The target is sarcosine oxidase subunit gamma from Actinomycetes.

Target sequence: MARTGGAARLRVLPFPSQVELRLDDEDADCFGPRVGQFLDCGMPAPGTATGEGDPHILWAGPGWYLIVDRPDRAPGILAGLHDALGGDCGGTCGSAVDVSAARTVLELSGPSAGDVLRHGCALDLHPRVFGPRRCAQTQLAQAQVMLHRTAPDEYRIFVRFSYADYLTRWLLDAMTEYLPA

Starting minibinder: MARLRFNFGGIELEIELPPEYIEAIREEFRLQKRLYERYGRDIDPRAILSLILKIHRAAAEARARARS

Predicted complex (target, then binder):
């Protein structure tokens, strides 16, 4: 009979809101302060996330942000972003899209969480390099993911729907090496 | 939230789902039970995980469409 190990734990998060925000550099200078004021958190620097819980913003790449919140918040986020991106700022290319259904979000936590990830991730997970509030798009096993370290022993893993079953099975197999004796 | 626990390879996986999706979960479990009854064995935990992940995604898509 299987039992829960204390070293690492896996959860499937219940339907976090996800909104993709596209702002090139000129639009980020212009609209960034408005977006930050609406969400009550600043726009993240490359490789980081901002916000104290929900909502929070992950840097996903140049001109590309992922806004994450509790379930059922995407319509309010879109409405607020449309207001923040409206107006005369030289606005040309800013856009926001509800992508809540695009990725499953897994939460891997516990003292062995980093060791589990190292089985299939080449990213340097040392706290000096990838500490809390860091995020990166990377490969985990055979899946492309957004990896967000939310606490010293806690990671959120955003994986496209089509890979979620594969990646969850991979994680569970990797976690077996850390079950108590 | 409805809390579901699954046994997989010696590890428990915990999933929480909003209550409004309970009937969809029940319908899928009924279907899976009918499919497995002729084999005379317990339902495979990994098959249940795949099912729950599908329900989870379908629910997320339905929420997104209702807001567009």
């Amino acid at each position: 009979m299987a039992r829960t190990g204390g070293a690492a734990r896996l959860r499937v998060l219940p339907f976090p809101s996800q909104v993709e925000l596209r702002l090139d550099d000129e639009d980020a200078d212009c609209f960034g302060p408005r977006v930050g004021q609406f969400l009550d958190c600043g726009m993240p620097a490359p490789g980081t996330a901002t916000g104290e819980g929900d909502p929070h913003i992950l840097w996903a790449g140049p001109g590309w942000y992922l806004i994450v919140d509790r379930p059922d918040r995407a319509p309010g986020i879109l409405a607020g972003l449309h207001d923040a991106l409206g107006g005369d700022c030289g606005g040309t290319c800013g856009s926001a899209v509800d992508v809540s259904a695009a990725r499953t979000v897994l939460e891997l936590s516990g003292p062995s969480a980093g060791d589990v990830l190292r089985h299939g991730c080449a990213l340097d997970l040392h706290p000096r390099v990838f500490g809390p509030r860091r995020c990166a798009q990377t490969q985990l096993a055979q899946a492309q993911v957004m990896l967000h370290r939310t606490a010293p022993d806690e990671y959120r893993i955003f994986v496209r729907f089509s890979y979620a079953d594969y990646l969850t099975r991979w994680l569970l197999d990797a976690m077996t090496e850390y079950l108590p004796a | 939230m409805a809390r579901l626990r699954f046994n997989f390879g010696g590890i428990e996986l915990e999933i929480e789902l909003p209550p409004e999706y309970i009937e969809a979960i029940r319908e899928e479990f009924r279907l899976q039970k009918r499919l497995y009854e002729r084999y005379g064995r317990d339902i495979d935990p990994r098959a249940i995980l795949s099912l729950i992940l599908k329900i989870h995604r379908a629910a997320a898509e339905a929420r997104a469409r209702a807001r567009s």

Nothing here was tested at the bench: all structures and effects on binding are a model's predictions.

Q: Is the R46->K + A60->G variant predicted to bind more weakly or more strongly than the starting design, our first reference?

A: More strongly, the model predicts. Both edits lie in the binder's second helix. R46 sits close to the target's R169, positive against positive. K46 keeps the packing and backbone hydrogen bond there without the close approach of charges, which may ease repulsion. G60 gives up most of alanine's contact with target F15. Neither edit is tested alone, and both carry forward.

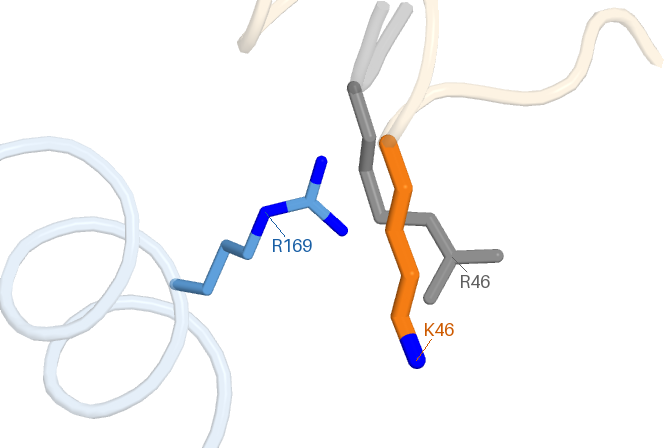
R46->K beside target R169, with the old side chain gray, the new one orange and target residues blue. Only one of the repeated predictions is pictured each time, with dashes for its possible hydrogen bonds; a bond that most other predictions lack is treated as absent in the text.

Q: In which direction does H56->N shift predicted affinity?

A: Upward. In the second helix, H56 rests against target V12 and F15 and hydrogen-bonds to the backbone of target L13. Asparagine drops the F15 contact but keeps the others, and binder K46 gains a salt bridge to target D173. A smaller polar side chain may let the helix settle more comfortably. N56 joins the reference.

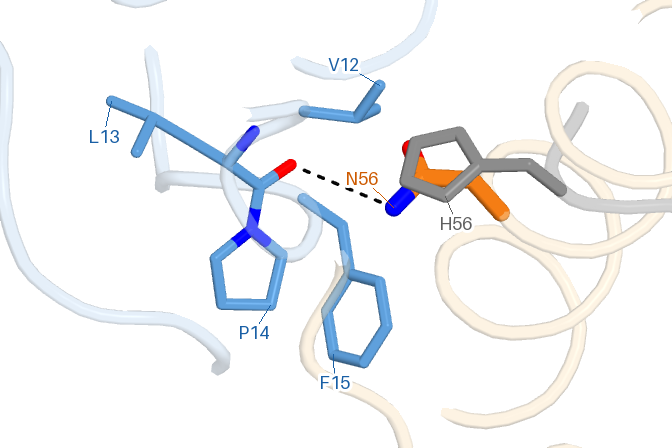
H56->N with target V12, L13, P14 and F15.

Q: Is R3->K + G9->P + N56->V harmful or helpful to the complex?

A: Harmful, by prediction. In the binder's first strand, K3 sheds arginine's unfavorable closeness to target R11, while P9 in the following loop loses a faint contact with target L179. V56 leans on target F15 instead of V12, and its side chain cannot hydrogen-bond to the target's L13 backbone. That loss or a stiffened loop could be responsible. The reference stays.

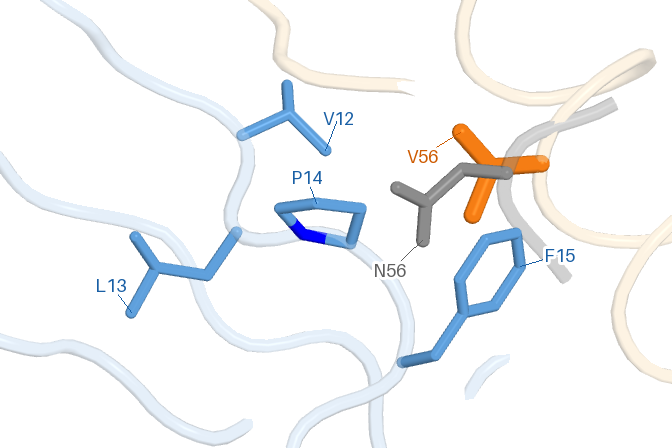
N56->V with target V12, L13, P14 and F15.

Q: Is the binder expected to bind better or worse after E12->P?

A: Much worse, the model suggests, and it finds no reliable bound arrangement. E12, in the binder's second strand, forms a salt bridge with target R9 and pairs backbone to backbone with target L10. Proline has neither a charge nor a backbone NH, so it probably suits this strand pairing poorly. The edit is dropped.

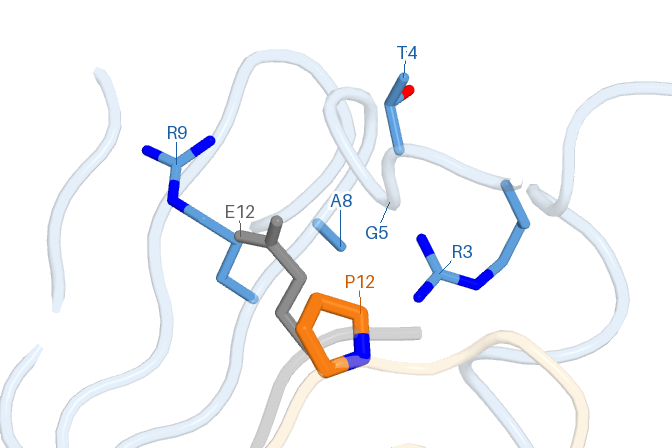
E12->P with target R3, T4, G5, A8 and R9.

Q: If the E14->P + R63->Q variant were made, would it be expected to lose grip on the target?

A: Yes, its predicted grip loosens greatly, leaving no trustworthy complex. Binder E14, on the same strand, bridges to target R9 and R11 and pairs with the backbone of target L10 and V12. R63, in the second helix, touches target F15 and forms a salt bridge with target D72. Both charges go at once, though proline in the paired strand is the likelier culprit. Neither edit is kept.

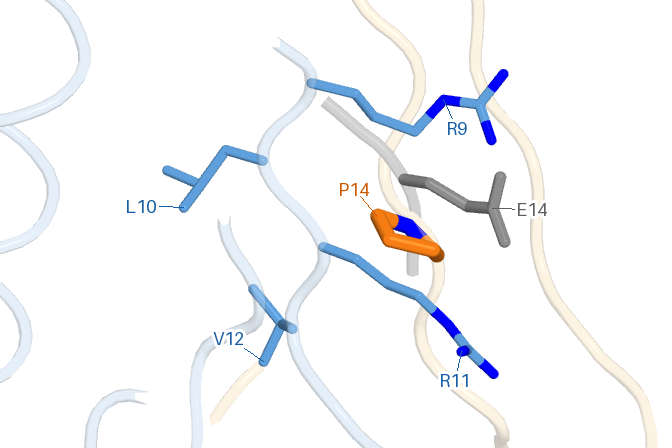
E14->P, laid onto the earlier design's pose, with target R9, L10, R11 and V12.

Q: What happens to computed affinity when G10->S + P18->M + R63->H is introduced?

A: Predicted affinity rises. In the loop between the binder's strands, G10 only grazes the target, whereas S10 hydrogen-bonds to the backbone of target P180. M18, just past the second strand, lies against target F15 as proline did. H63 also stays on F15 and trades the salt bridge with target D72 for a hydrogen bond. The added polar contact may help, but the credit cannot be divided. All three edits enter the reference.

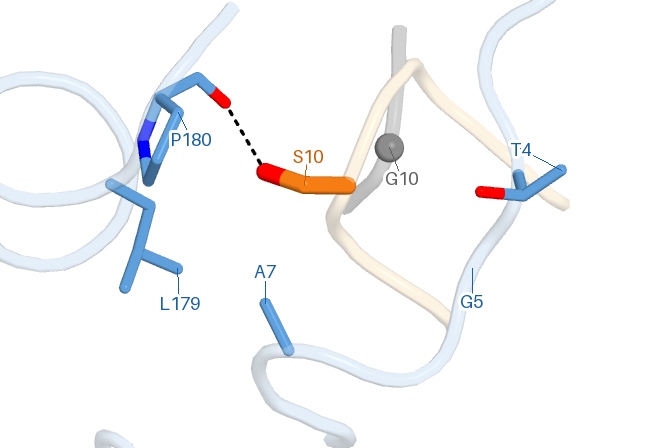
G10->S with target T4, G5, A7, L179 and P180.

Q: Is the G9->F + P45->L variant predicted to bind more weakly or more strongly than the reference?

A: Far more weakly, in the model. F9 reaches target L179, and L45 in the second helix turns a glancing contact with target L172 into real packing. However, binder L17, M18 and K46 lose their packing on target P14, F15 and L172, respectively. The new bulk may shift the binder, or the loop may need glycine's flexibility. The reference is unchanged.

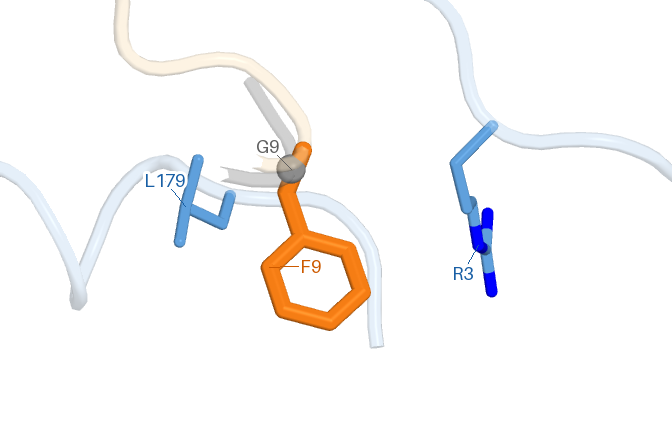
G9->F with target R3 and L179.

Q: Which way does L49->W + S50->Y + G60->M move predicted affinity?

A: Sharply downward, with no convincing docked structure. All three positions are in the second helix. L49 fits against target L10 and T168, S50 hydrogen-bonds to target D165 and R169, and G60 brushes target F15. Enlarging them all probably crowds this face, although no single edit can be blamed. None is kept.

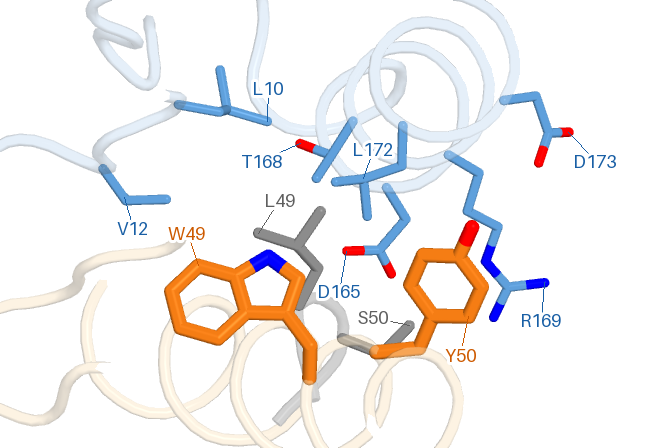
L49->W + S50->Y with target L10, V12, D165, T168, R169, L172 and D173.

Q: Does L13->W harm or help the complex?

A: It is predicted to do severe harm, and the binder can no longer be placed reliably. L13, in the second strand, only lightly touches target L10 and L172. Slight contact need not mean spare room: tryptophan may wedge the partners apart or disturb the binder's own core. Leucine stays.

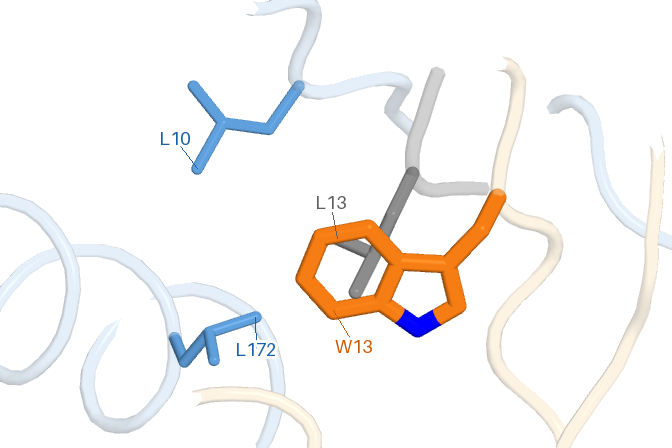
L13->W, laid onto the earlier design's pose, with target L10 and L172.

Q: Is predicted binding better or worse after G9->R + Y21->F?

A: Far worse, according to the model, which yields no dependable complex. Binder G9 just skims target R3, so arginine could bring like charges together as well as restrict the loop. Y21, in the first helix, has no lasting target contact, so any effect of removing its hydroxyl is probably indirect. The causes cannot be separated, and both edits are discarded.

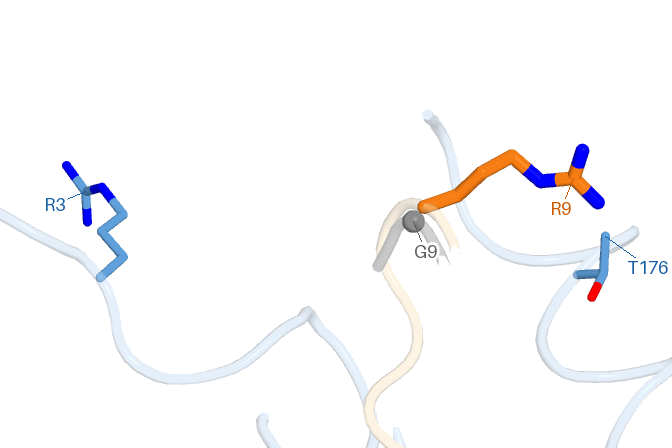
G9->R with target R3 and T176.

Q: Is the L49->M variant predicted to lose its grip?

A: No, its grip is expected to tighten. Methionine preserves leucine's packing on target L10 and T168 and also reaches target L172, which binder I11 stops touching. A flexible, unbranched side chain seems to fill this largely nonpolar patch better. M49 becomes part of the reference.

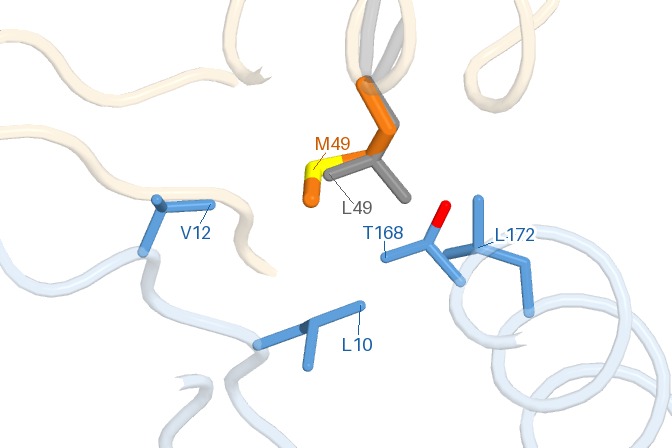
L49->M with target L10, V12, T168 and L172.

Q: What happens to predicted affinity with E12->P + A64->R?

A: Computed affinity falls steeply. P12 retains the backbone bond to target L10 but loses the one to target A8 and the salt bridge to target R9. Binder E14 also loses its salt bridge to target R11. Late in the second helix, R64 reaches target S100 and A101, where alanine made no stable contact, but this apparently cannot offset the damaged strand. The reference stands.

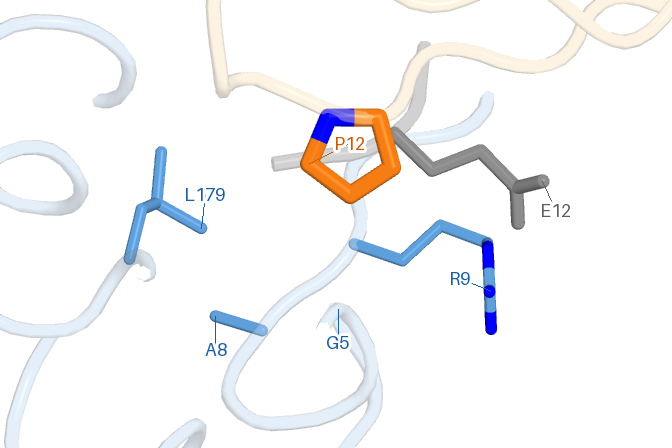
E12->P with target G5, A8, R9 and L179.

Q: Is the P45->Y variant expected to bind more weakly or more strongly than the reference?

A: More weakly, the model predicts. Like proline, tyrosine hardly touches target L172. Elsewhere, binder I11 and L13 gain packing on target T176 and L172, while binder E14 loses packing on target R9. These shifts do not clearly explain the drop. P45 is retained.

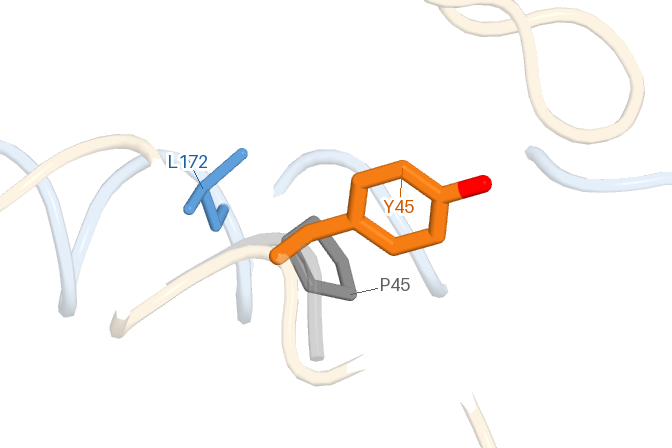
P45->Y beside target L172.

Q: In which direction does H63->F shift modelled affinity?

A: Neither; predicted affinity is about the same. Phenylalanine keeps histidine's packing on target F15 and D72 and adds target P71, but cannot hydrogen-bond to D72. Binder N56 also loses its bond to the target's L13 backbone. Extra packing may balance the lost polar contacts. The reference keeps H63.

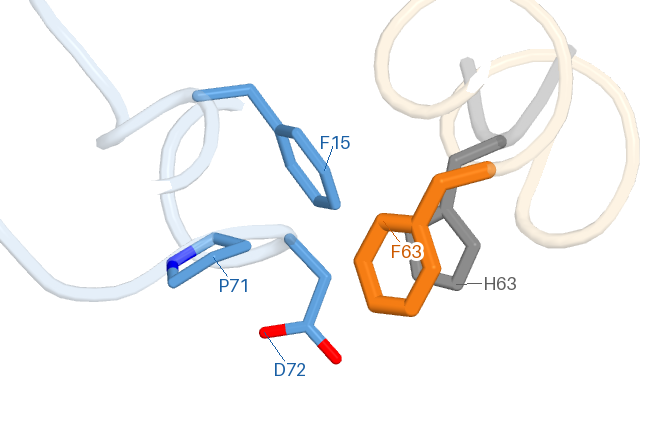
H63->F with target F15, P71 and D72.

Q: Is E12->P + R38->G + A64->R harmful or helpful?

A: Very harmful, by prediction. P12 again loses the backbone bond to target A8 and the salt bridge to target R9, while R64 again meets target S100 and A101. Position 38, in the first helix, stays clear of the target as either residue. Since E12->P fares badly even alone, it probably drives this result. None of these edits is adopted.

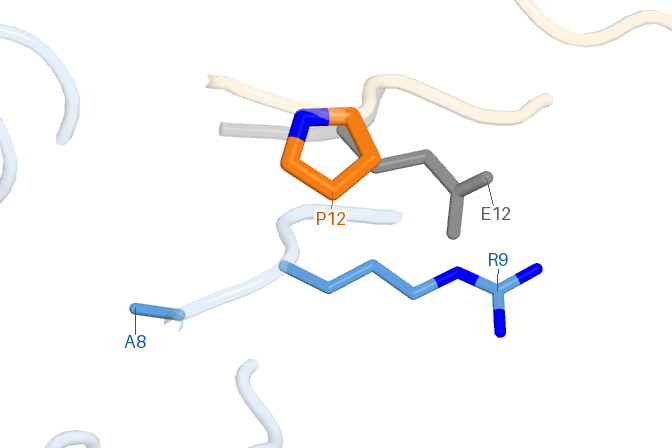
E12->P with target A8 and R9.

The best design is the reference from step 11, carrying G10->S + P18->M + R46->K + L49->M + H56->N + A60->G + R63->H. It is predicted to bind far better than the starting design, with a confidently modelled interface.

Final sequence: MARLRFNFGSIELEIELMPEYIEAIREEFRLQKRLYERYGRDIDPKAIMSLILKINRAAGEAHARARS

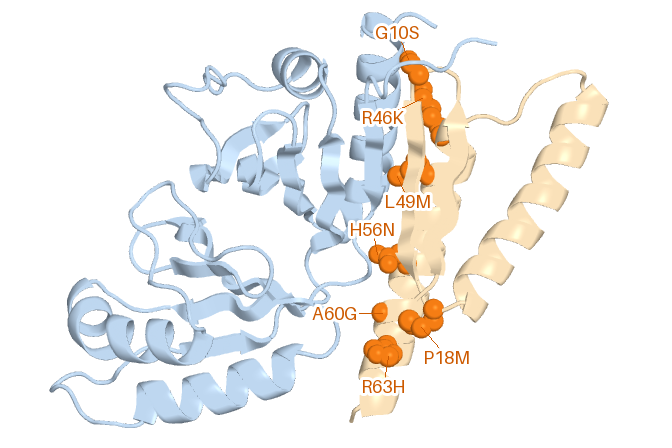
The final complex, with the target pale blue, the binder pale orange and side chains that differ from the start as orange spheres.

For this target, the predictions favor a binder strand paired with the target's backbone from A8 to V12. Glutamates at binder positions 12 and 14 complement target R9 and R11, while nonpolar I11 and I15 cover target M175, L179 and V12.

On the binder's second helix, they favor flexible, nonpolar M49 against target L10, T168 and L172, with L53 alongside on target V12. Polar positions match their neighbors: K46 meets target D173, small S50 bonds to target D165 and R169, and compact N56 bonds to the target's backbone at L13 and F15. The ring of target F15 is covered by binder L17, M18, A59 and position 63, where histidine and phenylalanine do about equally well.

The predictions argue against proline in the paired strand, tryptophan at binder position 13 and tyrosine at 45. Replacing binder G9, or placing large aromatics at 49 and 50, also looks risky, though those edits appear only in combinations. Added contacts alone do not ensure better predicted binding, especially when the strand pairing suffers.